Student: Which surface does this antibody Fv cover on its target, an SDR family NAD(P)-dependent oxidoreductase from Pseudomonadota?

The target is: MSTWFITGCSTGLGRHFAQTVLERGHNAVVTARNPEKIDDFVAIYPNTALALALDVTNKQQVQKTVQAAQARFGAIDVLLNNPDTVIALP

The starting design is: VH: QVQLQQPGAELVKPGASVKLSCKASGYTFTSYRIHWVKQRPGHGLEWIGEIFPYNGVTNYNEKIQKKATLTADKSSSTAFMQLSSLTSEDSAVYYCARVIEINGDAVWGAGTTVTVSS VL: DILLTQSPAILSVSPGERVSFSCRASQSIYKFLHWYQQRTNGSPRLLIKYTSTLESGIPSRFSGSGSGTDFTLSINSVESEDIANYYCQQHLDEPYTFGSGTKLEIK

This is the structural model for those sequences.
Amino acid sequence: MSTWFITGCSTGLGRHFAQTVLERGHNAVVTARNPEKIDDFVAIYPNTALALALDVTNKQQVQKTVQAAQARFGAIDVLLNNPDTVIALP
Amino acid sequence: QVQLQQPGAELVKPGASVKLSCKASGYTFTSYRIHWVKQRPGHGLEWIGEIFPYNGVTNYNEKIQKKATLTADKSSSTAFMQLSSLTSEDSAVYYCARVIEINGDAVWGAGTTVTVSS
Amino acid sequence: DILLTQSPAILSVSPGERVSFSCRASQSIYKFLHWYQQRTNGSPRLLIKYTSTLESGIPSRFSGSGSGTDFTLSINSVESEDIANYYCQQHLDEPYTFGSGTKLEIK
């Protein structure tokens, strides 16, 4: 079991990656600008999905969101930057 | 055993509104999105939008966003689409579909034929 | 919007023949393409999901292939019950667009 942090999960590739990661039994921090659009992951996978608001252009929000993910699941093992959204890791 | 029940036909006058129903059974209504699709003769299939009944959040095709309003009633396990300011171009069959995004499964209703006539 | 172009508009074949339906996307949709059958007066019926995965209850004569922008639905021995319209749909990104369809006719 590993913990994935995935950007841009409301549509497109990010959403499809989140679906696959959760189906395979991993933890997933799923993020979107509007977290209501990704609440279905938490409804289906309440123990392994964490839905967080994230605007990848807001560096302070990125930092706070990563900290919340670490508080929930501990270490983040994989960061998936969706091609439609990009963040820099420290 | 998953079923989406839609009324067969609606006859409405130009300028009026209609509220189409999609009653779900055989699964947990709040767990999956309901999509709506329009089909006019000669125009193929057009995605209208979707609703997640758990929280009521909607996404619309921008072309038709002002025409349709999607809602869901958890207590009756029923999704609704209201079409407003109807014209003859709104005469079509309207389908609802439950889509499971994880595995791609989809179940469709039989469709409601809306006829806009004077 | 991701445009799906289906060709030809009409396929006319004899019973028992192999037939292929083409769907081309305006940009890569990876494998996020589904195929639907719609008989006259019927609702759409899911045949193939994610390019090549056969839906439960669909006869094995149906198959799908492709990736990226070019996708094919095949029927290896056409039966009379296969008379219908066939649509592709992309499910990568909203709006989840459909192709214009290909009608299958039996000679």

Tutor: It covers two helical stretches, Leu13 to Glu23 and Glu36 to Ile44, and the adjoining loops. Charged Arg15, Lys37 and Asp40 share this surface with hydrophobic Leu13, Phe41 and Ile44. All structures and outcomes here are computed rather than measured, so real binding may differ.

Numbering is sequential along each chain. Binder residues are marked heavy-chain or light-chain, and unmarked residues are the target's.

Student: What happens with light-chain Tyr50Phe and light-chain Leu92Ile? The tyrosine, in CDR-L2, has no steady contact, while the leucine, in CDR-L3, rests against Leu13.

Tutor: This variant underperforms in silico, so the starting design remains the current lead. Its placement on the target is uncertain, leaving no contacts to explain the result.

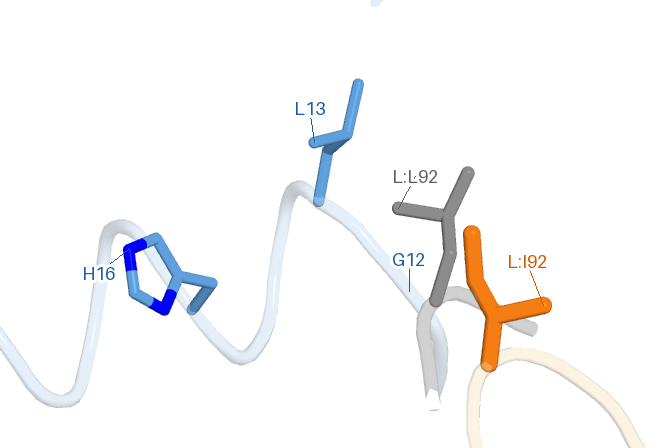
Light-chain Leu92Ile is shown with the old side chain gray, the new one orange, and target Gly12, Leu13 and His16 blue. The close-ups each come from a single predicted structure, whose polar contacts are dashed; only those that persist from model to model count as bonds in the text.

Student: How about heavy-chain Glu101Asp and heavy-chain Ile102Phe in CDR-H3? The glutamate forms a salt bridge with Arg15 and a hydrogen bond with Gln19, but lies near the similarly charged Asp40. The isoleucine touches Gln19, Glu23 and Tyr45.

Tutor: The pair comes out ahead in the prediction and becomes the current lead. The phenylalanine spreads across Gln19, Asp40, Phe41, Ile44 and Tyr45, while the aspartate only grazes Arg15 and Gln19. Heavy-chain Asn103 gains a backbone hydrogen bond to Glu23, and heavy-chain Tyr54 leaves Ala43. The ring may fill the space between the helices better, and the shorter acid may ease repulsion from Asp40.

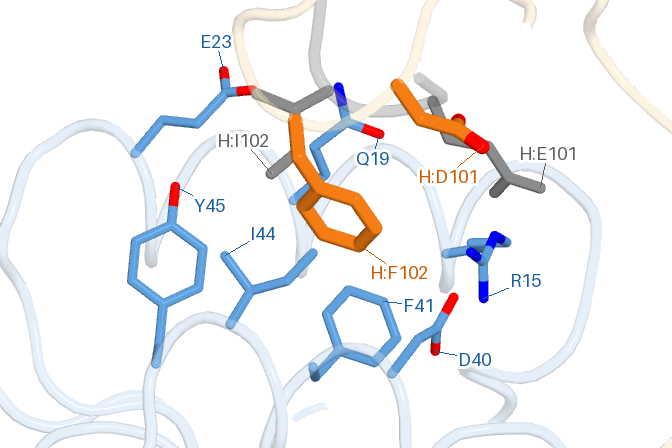
Heavy-chain Ile102Phe and Glu101Asp appear with target Arg15, Gln19, Asp40, Phe41, Ile44 and Tyr45.

Student: Heavy-chain Arg33, in CDR-H1, pairs with Asp40 and bonds to the Lys37 backbone, despite lying near Arg15. What if heavy-chain Arg33Asp replaces it while heavy-chain Phe102Glu replaces that new ring?

Tutor: That is expected to reduce affinity greatly, and no reliable pose emerges. Both mutations put negative charge where the lead meets Asp40, so repulsion and lost packing are plausible causes.

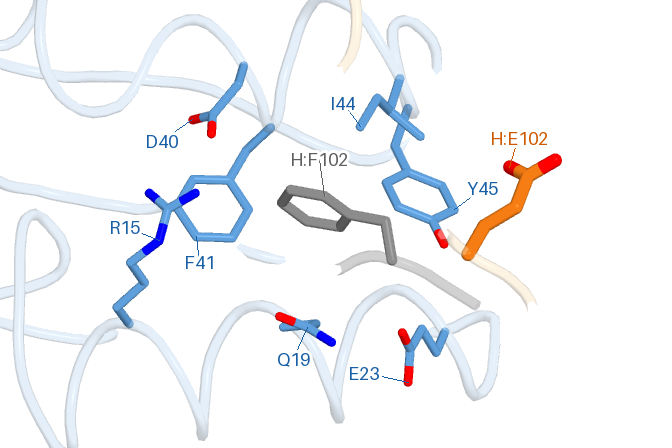
Heavy-chain Phe102Glu is laid onto the earlier design's pose beside target Gln19, Asp40, Phe41 and Ile44.

Student: And heavy-chain Ser31Lys with heavy-chain Asn59Glu? The CDR-H1 serine brushes Ile44, and the CDR-H2 asparagine hydrogen-bonds to Lys37.

Tutor: This variant outperforms the current lead in silico, and both mutations are kept. The glutamate forms a salt bridge with Lys37, while the new lysine skims Ala43 and Ile44. Heavy-chain Tyr32 settles against Ile44, though heavy-chain Asn55 loses a hydrogen bond to Asp39. The charge pair is a likely contributor, but neither mutation is tested alone.

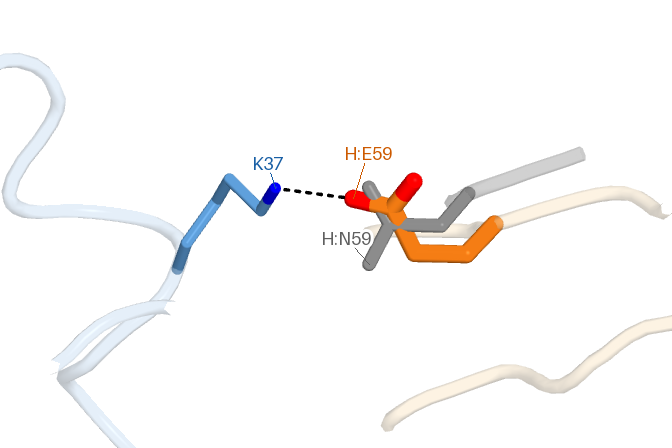
Heavy-chain Asn59Glu is drawn with target Lys37.

Student: What about heavy-chain Arg33Phe with light-chain Asp93Leu? The arginine still pairs with Asp40, and the CDR-L3 aspartate lies against Gly12, bonding to its backbone.

Tutor: The variant comes out far behind in the prediction and cannot be placed with confidence. Neither hydrophobic replacement can make the original polar bonds, which may be why.

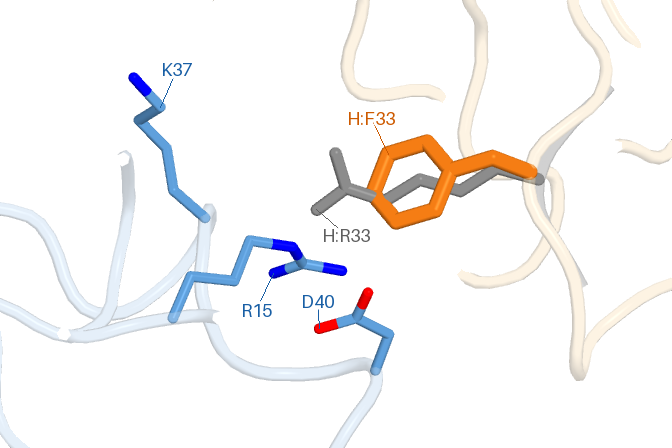
Heavy-chain Arg33Phe is overlaid on the earlier design's pose with target Arg15, Lys37 and Asp40.

Student: Suppose light-chain Asp93Ser changes that Gly12 contact, alongside heavy-chain Phe52Glu, where a CDR-H2 ring lies over Asp39 and Asp40.

Tutor: Predicted affinity falls sharply, with no dependable pose. A glutamate facing two aspartates is probably repelled, although the serine may also cost something.

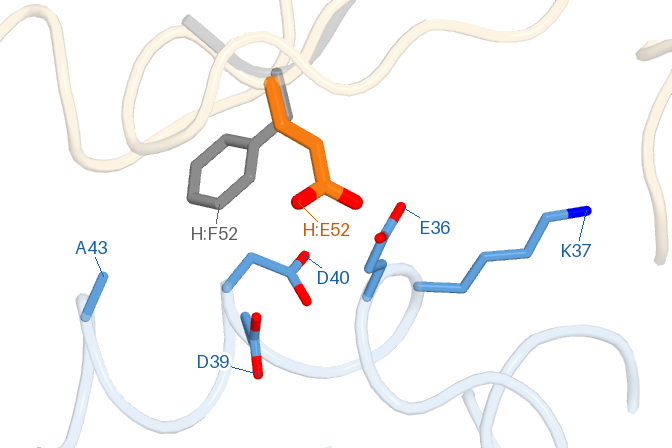
Heavy-chain Phe52Glu appears with target Glu36, Lys37, Asp39, Asp40 and Ala43.

Student: Light-chain Glu94, in CDR-L3, has no consistent partner. What does light-chain Glu94Arg do alone?

Tutor: It is expected to enhance affinity and joins the current lead. The arginine hydrogen-bonds to the Ser10 backbone, despite the positive Arg15 nearby. Elsewhere, heavy-chain Asn55 regains Asp39, heavy-chain Val57 meets Lys37, and light-chain Tyr50 bonds to Gln19. A long hydrogen-bond donor seems to suit this target loop.

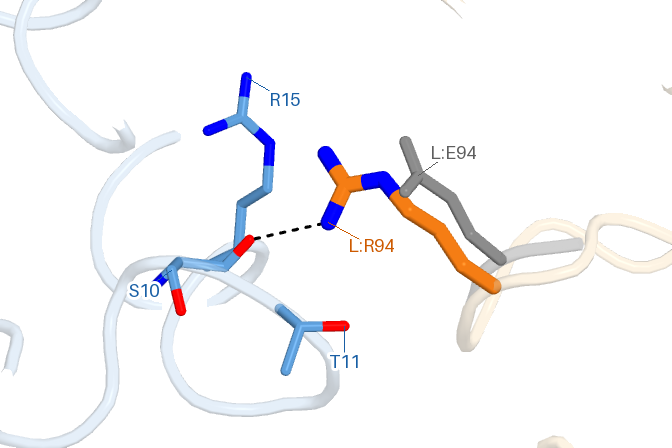
Light-chain Glu94Arg is shown with target Ser10, Thr11 and Arg15.

Student: And light-chain Tyr30Trp, where the CDR-L1 tyrosine leans on Leu13?

Tutor: The prediction is about level, so the tyrosine stays. Tryptophan reaches Phe17 as well as Leu13, but the extra contact brings no clear benefit.

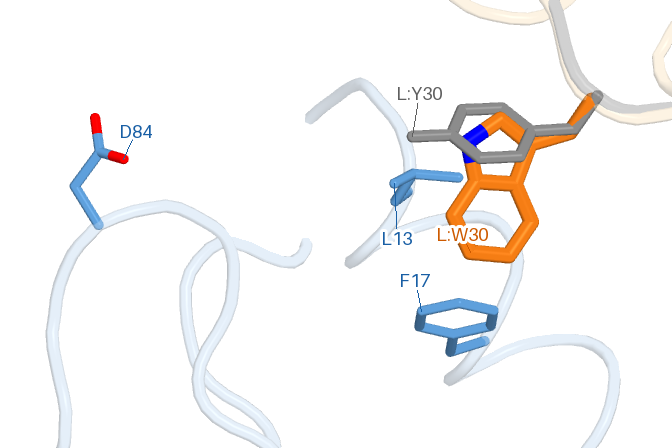
Light-chain Tyr30Trp is drawn with target Leu13, Phe17 and Asp84.

Student: Heavy-chain Lys31 only skims Ala43 and Ile44. How does heavy-chain Lys31Arg fare?

Tutor: It underperforms in silico. The arginine bonds to the backbones of both residues and packs against Ile44, so the contacts do not explain the loss.

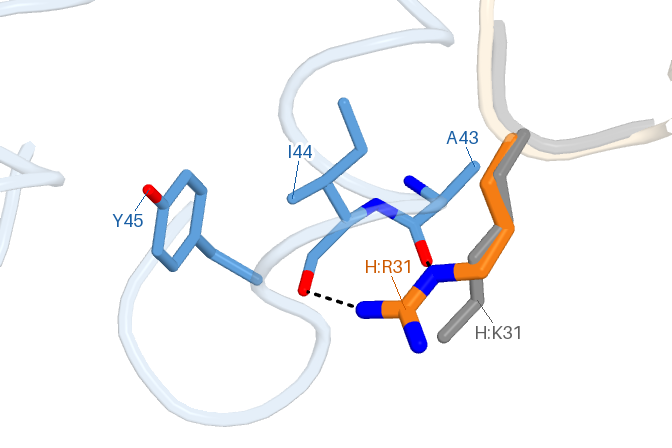
Heavy-chain Lys31Arg appears beside target Ala43, Ile44 and Tyr45.

Student: What if heavy-chain Lys31Phe replaces that lysine, and heavy-chain Phe52Trp changes the ring over Asp39 and Asp40?

Tutor: Together they are expected to reduce affinity substantially, and the pose is unresolved. Tryptophan may be too bulky there, but its effect cannot be separated from losing the lysine.

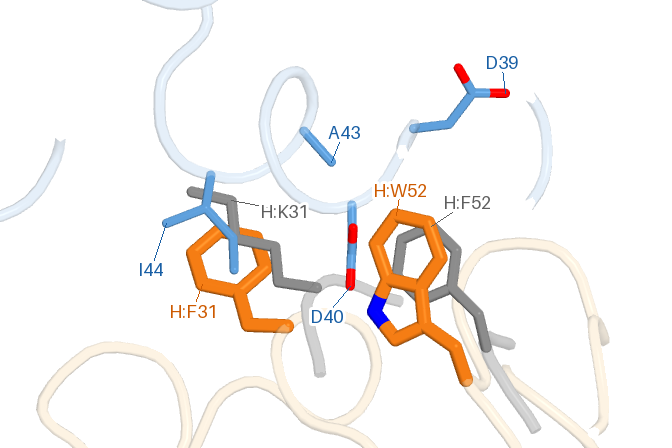
Heavy-chain Phe52Trp and Lys31Phe are shown with target Asp39, Asp40, Ala43 and Ile44.

Student: How about heavy-chain Glu59Asp with heavy-chain Phe102His? The glutamate packs and pairs with Lys37, and the phenylalanine covers the patch around Phe41.

Tutor: This variant falls far behind in the prediction. Aspartate keeps the salt bridge without the packing. Histidine bonds to Arg15 and Asp40 and still meets Phe41 and Ile44, but gives up Gln19 and Tyr45. The new polar bonds apparently do not repay the packing lost at both positions.

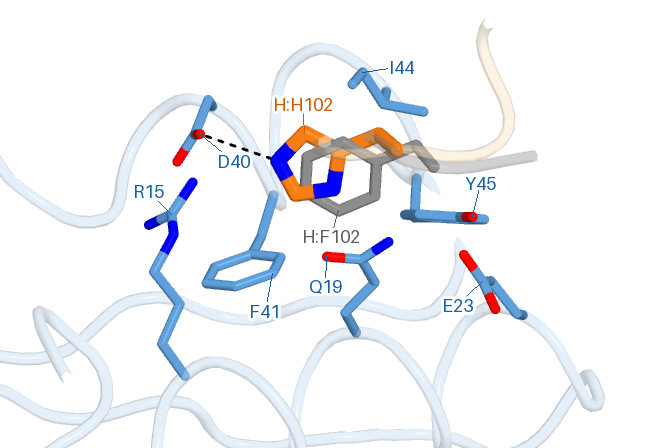
Heavy-chain Phe102His is drawn among target Arg15, Gln19, Asp40, Phe41, Ile44 and Tyr45.

Student: Then what about heavy-chain Phe102Trp on that same patch, with light-chain Arg94Lys at the Ser10 contact?

Tutor: It underperforms the current lead in silico. Tryptophan keeps most of the packing and hydrogen-bonds to Asp40, but lysine scarcely reaches Ser10 and Thr11. Hydrogen bonds from heavy-chain Asn103 to Glu23 and light-chain Tyr50 to Gln19 also disappear. Either a shift around the larger ring or the lost Ser10 bond could be responsible.

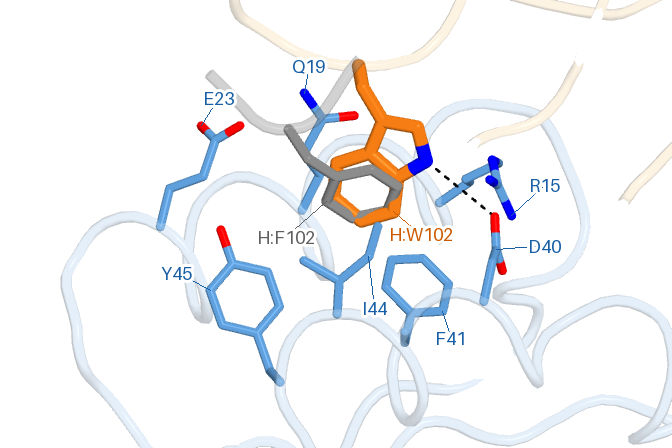
Heavy-chain Phe102Trp appears with target Gln19, Glu23, Asp40, Phe41, Ile44 and Tyr45.

Student: What follows from heavy-chain Asn55Val and light-chain Phe32Asn? The CDR-H2 asparagine bonds to Asp39 and the Glu36 backbone, and the CDR-L1 phenylalanine rests on Leu13 and His16.

Tutor: Modelled affinity drops steeply, and no trustworthy pose results. Valine's side chain cannot hydrogen-bond and asparagine offers little hydrophobic surface, so both chains may lose their hold.

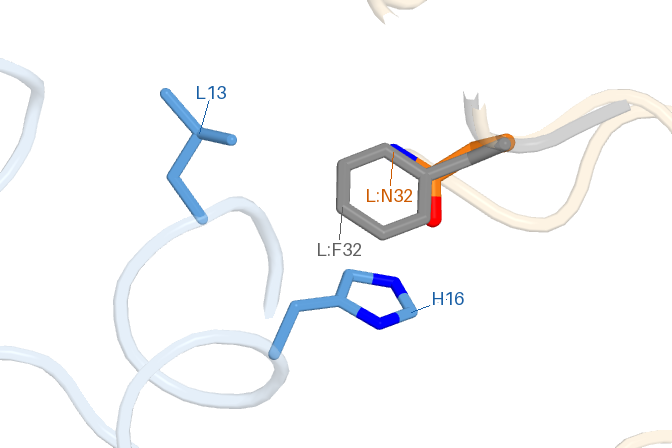
Light-chain Phe32Asn is laid onto the earlier design's pose beside target Leu13 and His16.

Student: And heavy-chain Asn55Lys at that same asparagine, with heavy-chain Val57Ala? The valine sits against Glu36 and Lys37.

Tutor: The pair underperforms by a wide margin in silico. The new lysine hardly reaches Asp39, the alanine only grazes Glu36, and heavy-chain Tyr32 leaves Ile44. An opposite charge seems a poor substitute for well-placed hydrogen bonds and close packing.

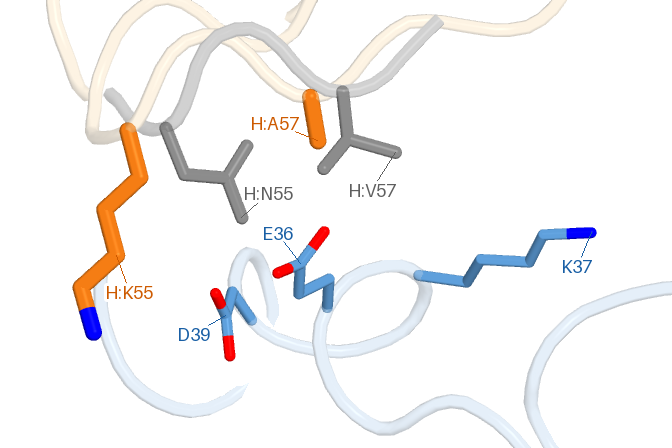
Heavy-chain Asn55Lys and Val57Ala are shown with target Glu36, Lys37 and Asp39.

Student: Suppose heavy-chain Val57Asn replaces that valine, along with light-chain Leu92Arg. The leucine touches Leu13, and its backbone bonds to His16.

Tutor: This is expected to reduce affinity markedly, and the binding geometry is uncertain. Both mutations put polar groups where nonpolar side chains pack, which may disrupt either patch.

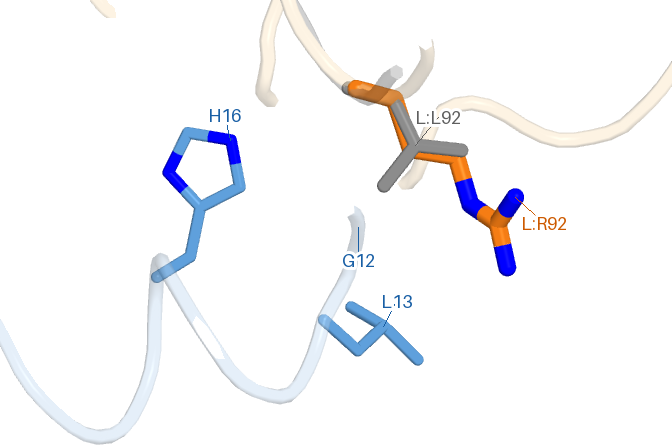
Light-chain Leu92Arg is overlaid on the earlier design's pose with target Gly12, Leu13 and His16.

Student: What about swapping charges with heavy-chain Arg33Glu and heavy-chain Asp101Arg? The arginine holds Asp40 and the Lys37 backbone, while the aspartate brushes Arg15 and Gln19.

Tutor: The swap comes out far behind in the prediction. The new glutamate pairs with Arg15 and the new arginine with Asp40, but each also lies near a like charge. The Lys37 backbone bond goes, and heavy-chain Phe52 and heavy-chain Asn55 both lose Asp39. The original arrangement probably supports the neighbouring contacts better.

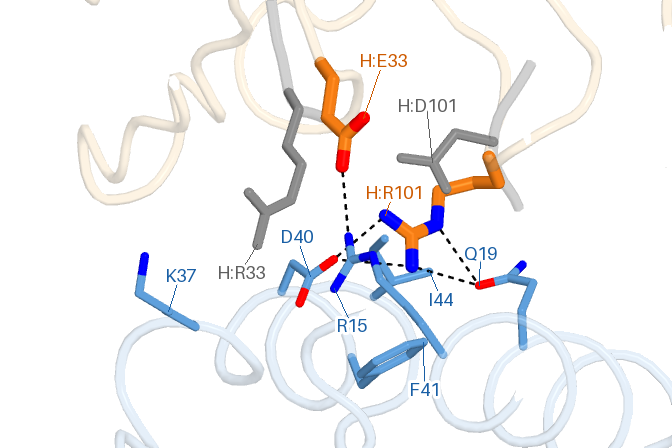
Heavy-chain Asp101Arg and Arg33Glu appear with target Arg15, Gln19, Lys37, Asp40 and Ile44.

Student: How does heavy-chain Asp105Lys do with light-chain Tyr30Trp? The CDR-H3 aspartate has no stable contact, and the tyrosine leans on Leu13.

Tutor: This variant outperforms the current lead in silico and replaces it. Tryptophan again touches Leu13 and Phe17. The lysine finds no steady partner, but heavy-chain Asp101 gains a salt bridge with Arg15. Since tryptophan alone makes little difference, the gain points to the lysine, by itself or in combination, perhaps through altered charge or shape in CDR-H3.

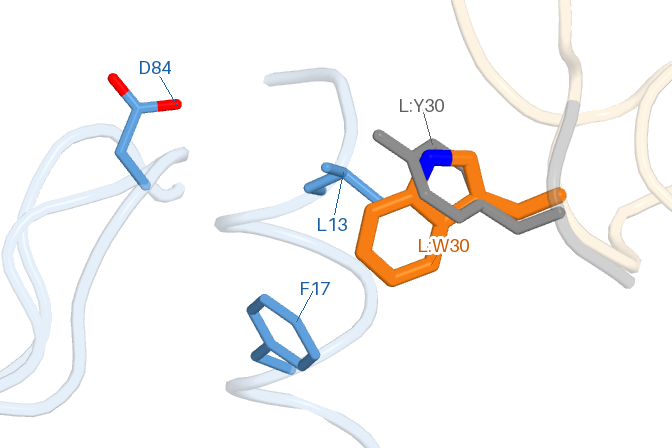
Light-chain Tyr30Trp is shown beside target Leu13, Phe17 and Asp84.

Student: Which design is best overall?

Tutor: That one, which comes out far ahead of the start in the prediction and has a confidently modelled interface. It carries the heavy-chain mutations Ser31Lys, Asn59Glu, Glu101Asp, Ile102Phe and Asp105Lys, and the light-chain mutations Tyr30Trp and Glu94Arg.

Its sequence is: VH: QVQLQQPGAELVKPGASVKLSCKASGYTFTKYRIHWVKQRPGHGLEWIGEIFPYNGVTEYNEKIQKKATLTADKSSSTAFMQLSSLTSEDSAVYYCARVIDFNGKAVWGAGTTVTVSS VL: DILLTQSPAILSVSPGERVSFSCRASQSIWKFLHWYQQRTNGSPRLLIKYTSTLESGIPSRFSGSGSGTDFTLSINSVESEDIANYYCQQHLDRPYTFGSGTKLEIK

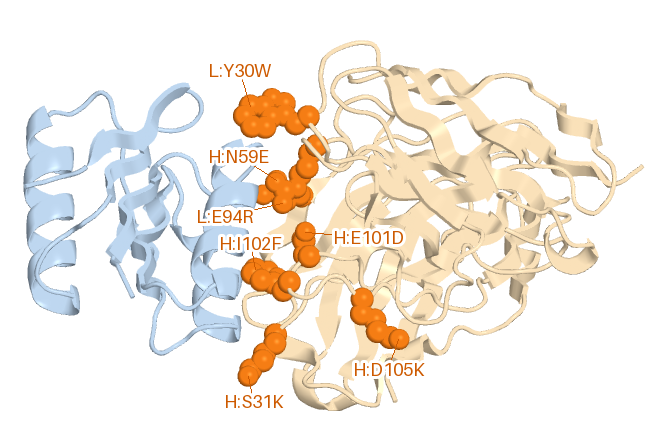
The whole complex shows the target pale blue, the binder pale orange, and side chains that differ from the start as orange spheres.

Student: So what does this target want from a binder?

Tutor: The predictions favor a phenyl ring between the helices, from heavy-chain Phe102, and precisely placed charges: heavy-chain Arg33 for Asp40, heavy-chain Glu59 for Lys37 and heavy-chain Asp101 for Arg15. Along Glu36 to Asp40, they favor packing from heavy-chain Phe52 and heavy-chain Val57, with hydrogen bonds from heavy-chain Asn55. Leu13, His16 and Phe17 suit hydrophobic side chains at light-chain positions 30, 32 and 92, while the Ser10 to Gly12 loop suits hydrogen bonds from light-chain Asp93 and light-chain Arg94. Lysine is also favored at heavy-chain position 105, without steady contact.

The predictions argue against adding acids opposite Asp39 and Asp40, making packing residues polar, or enlarging the two heavy-chain phenylalanines. Those warnings come from paired mutations, so each is an inference. Extra contacts alone do not ensure a better predicted binder.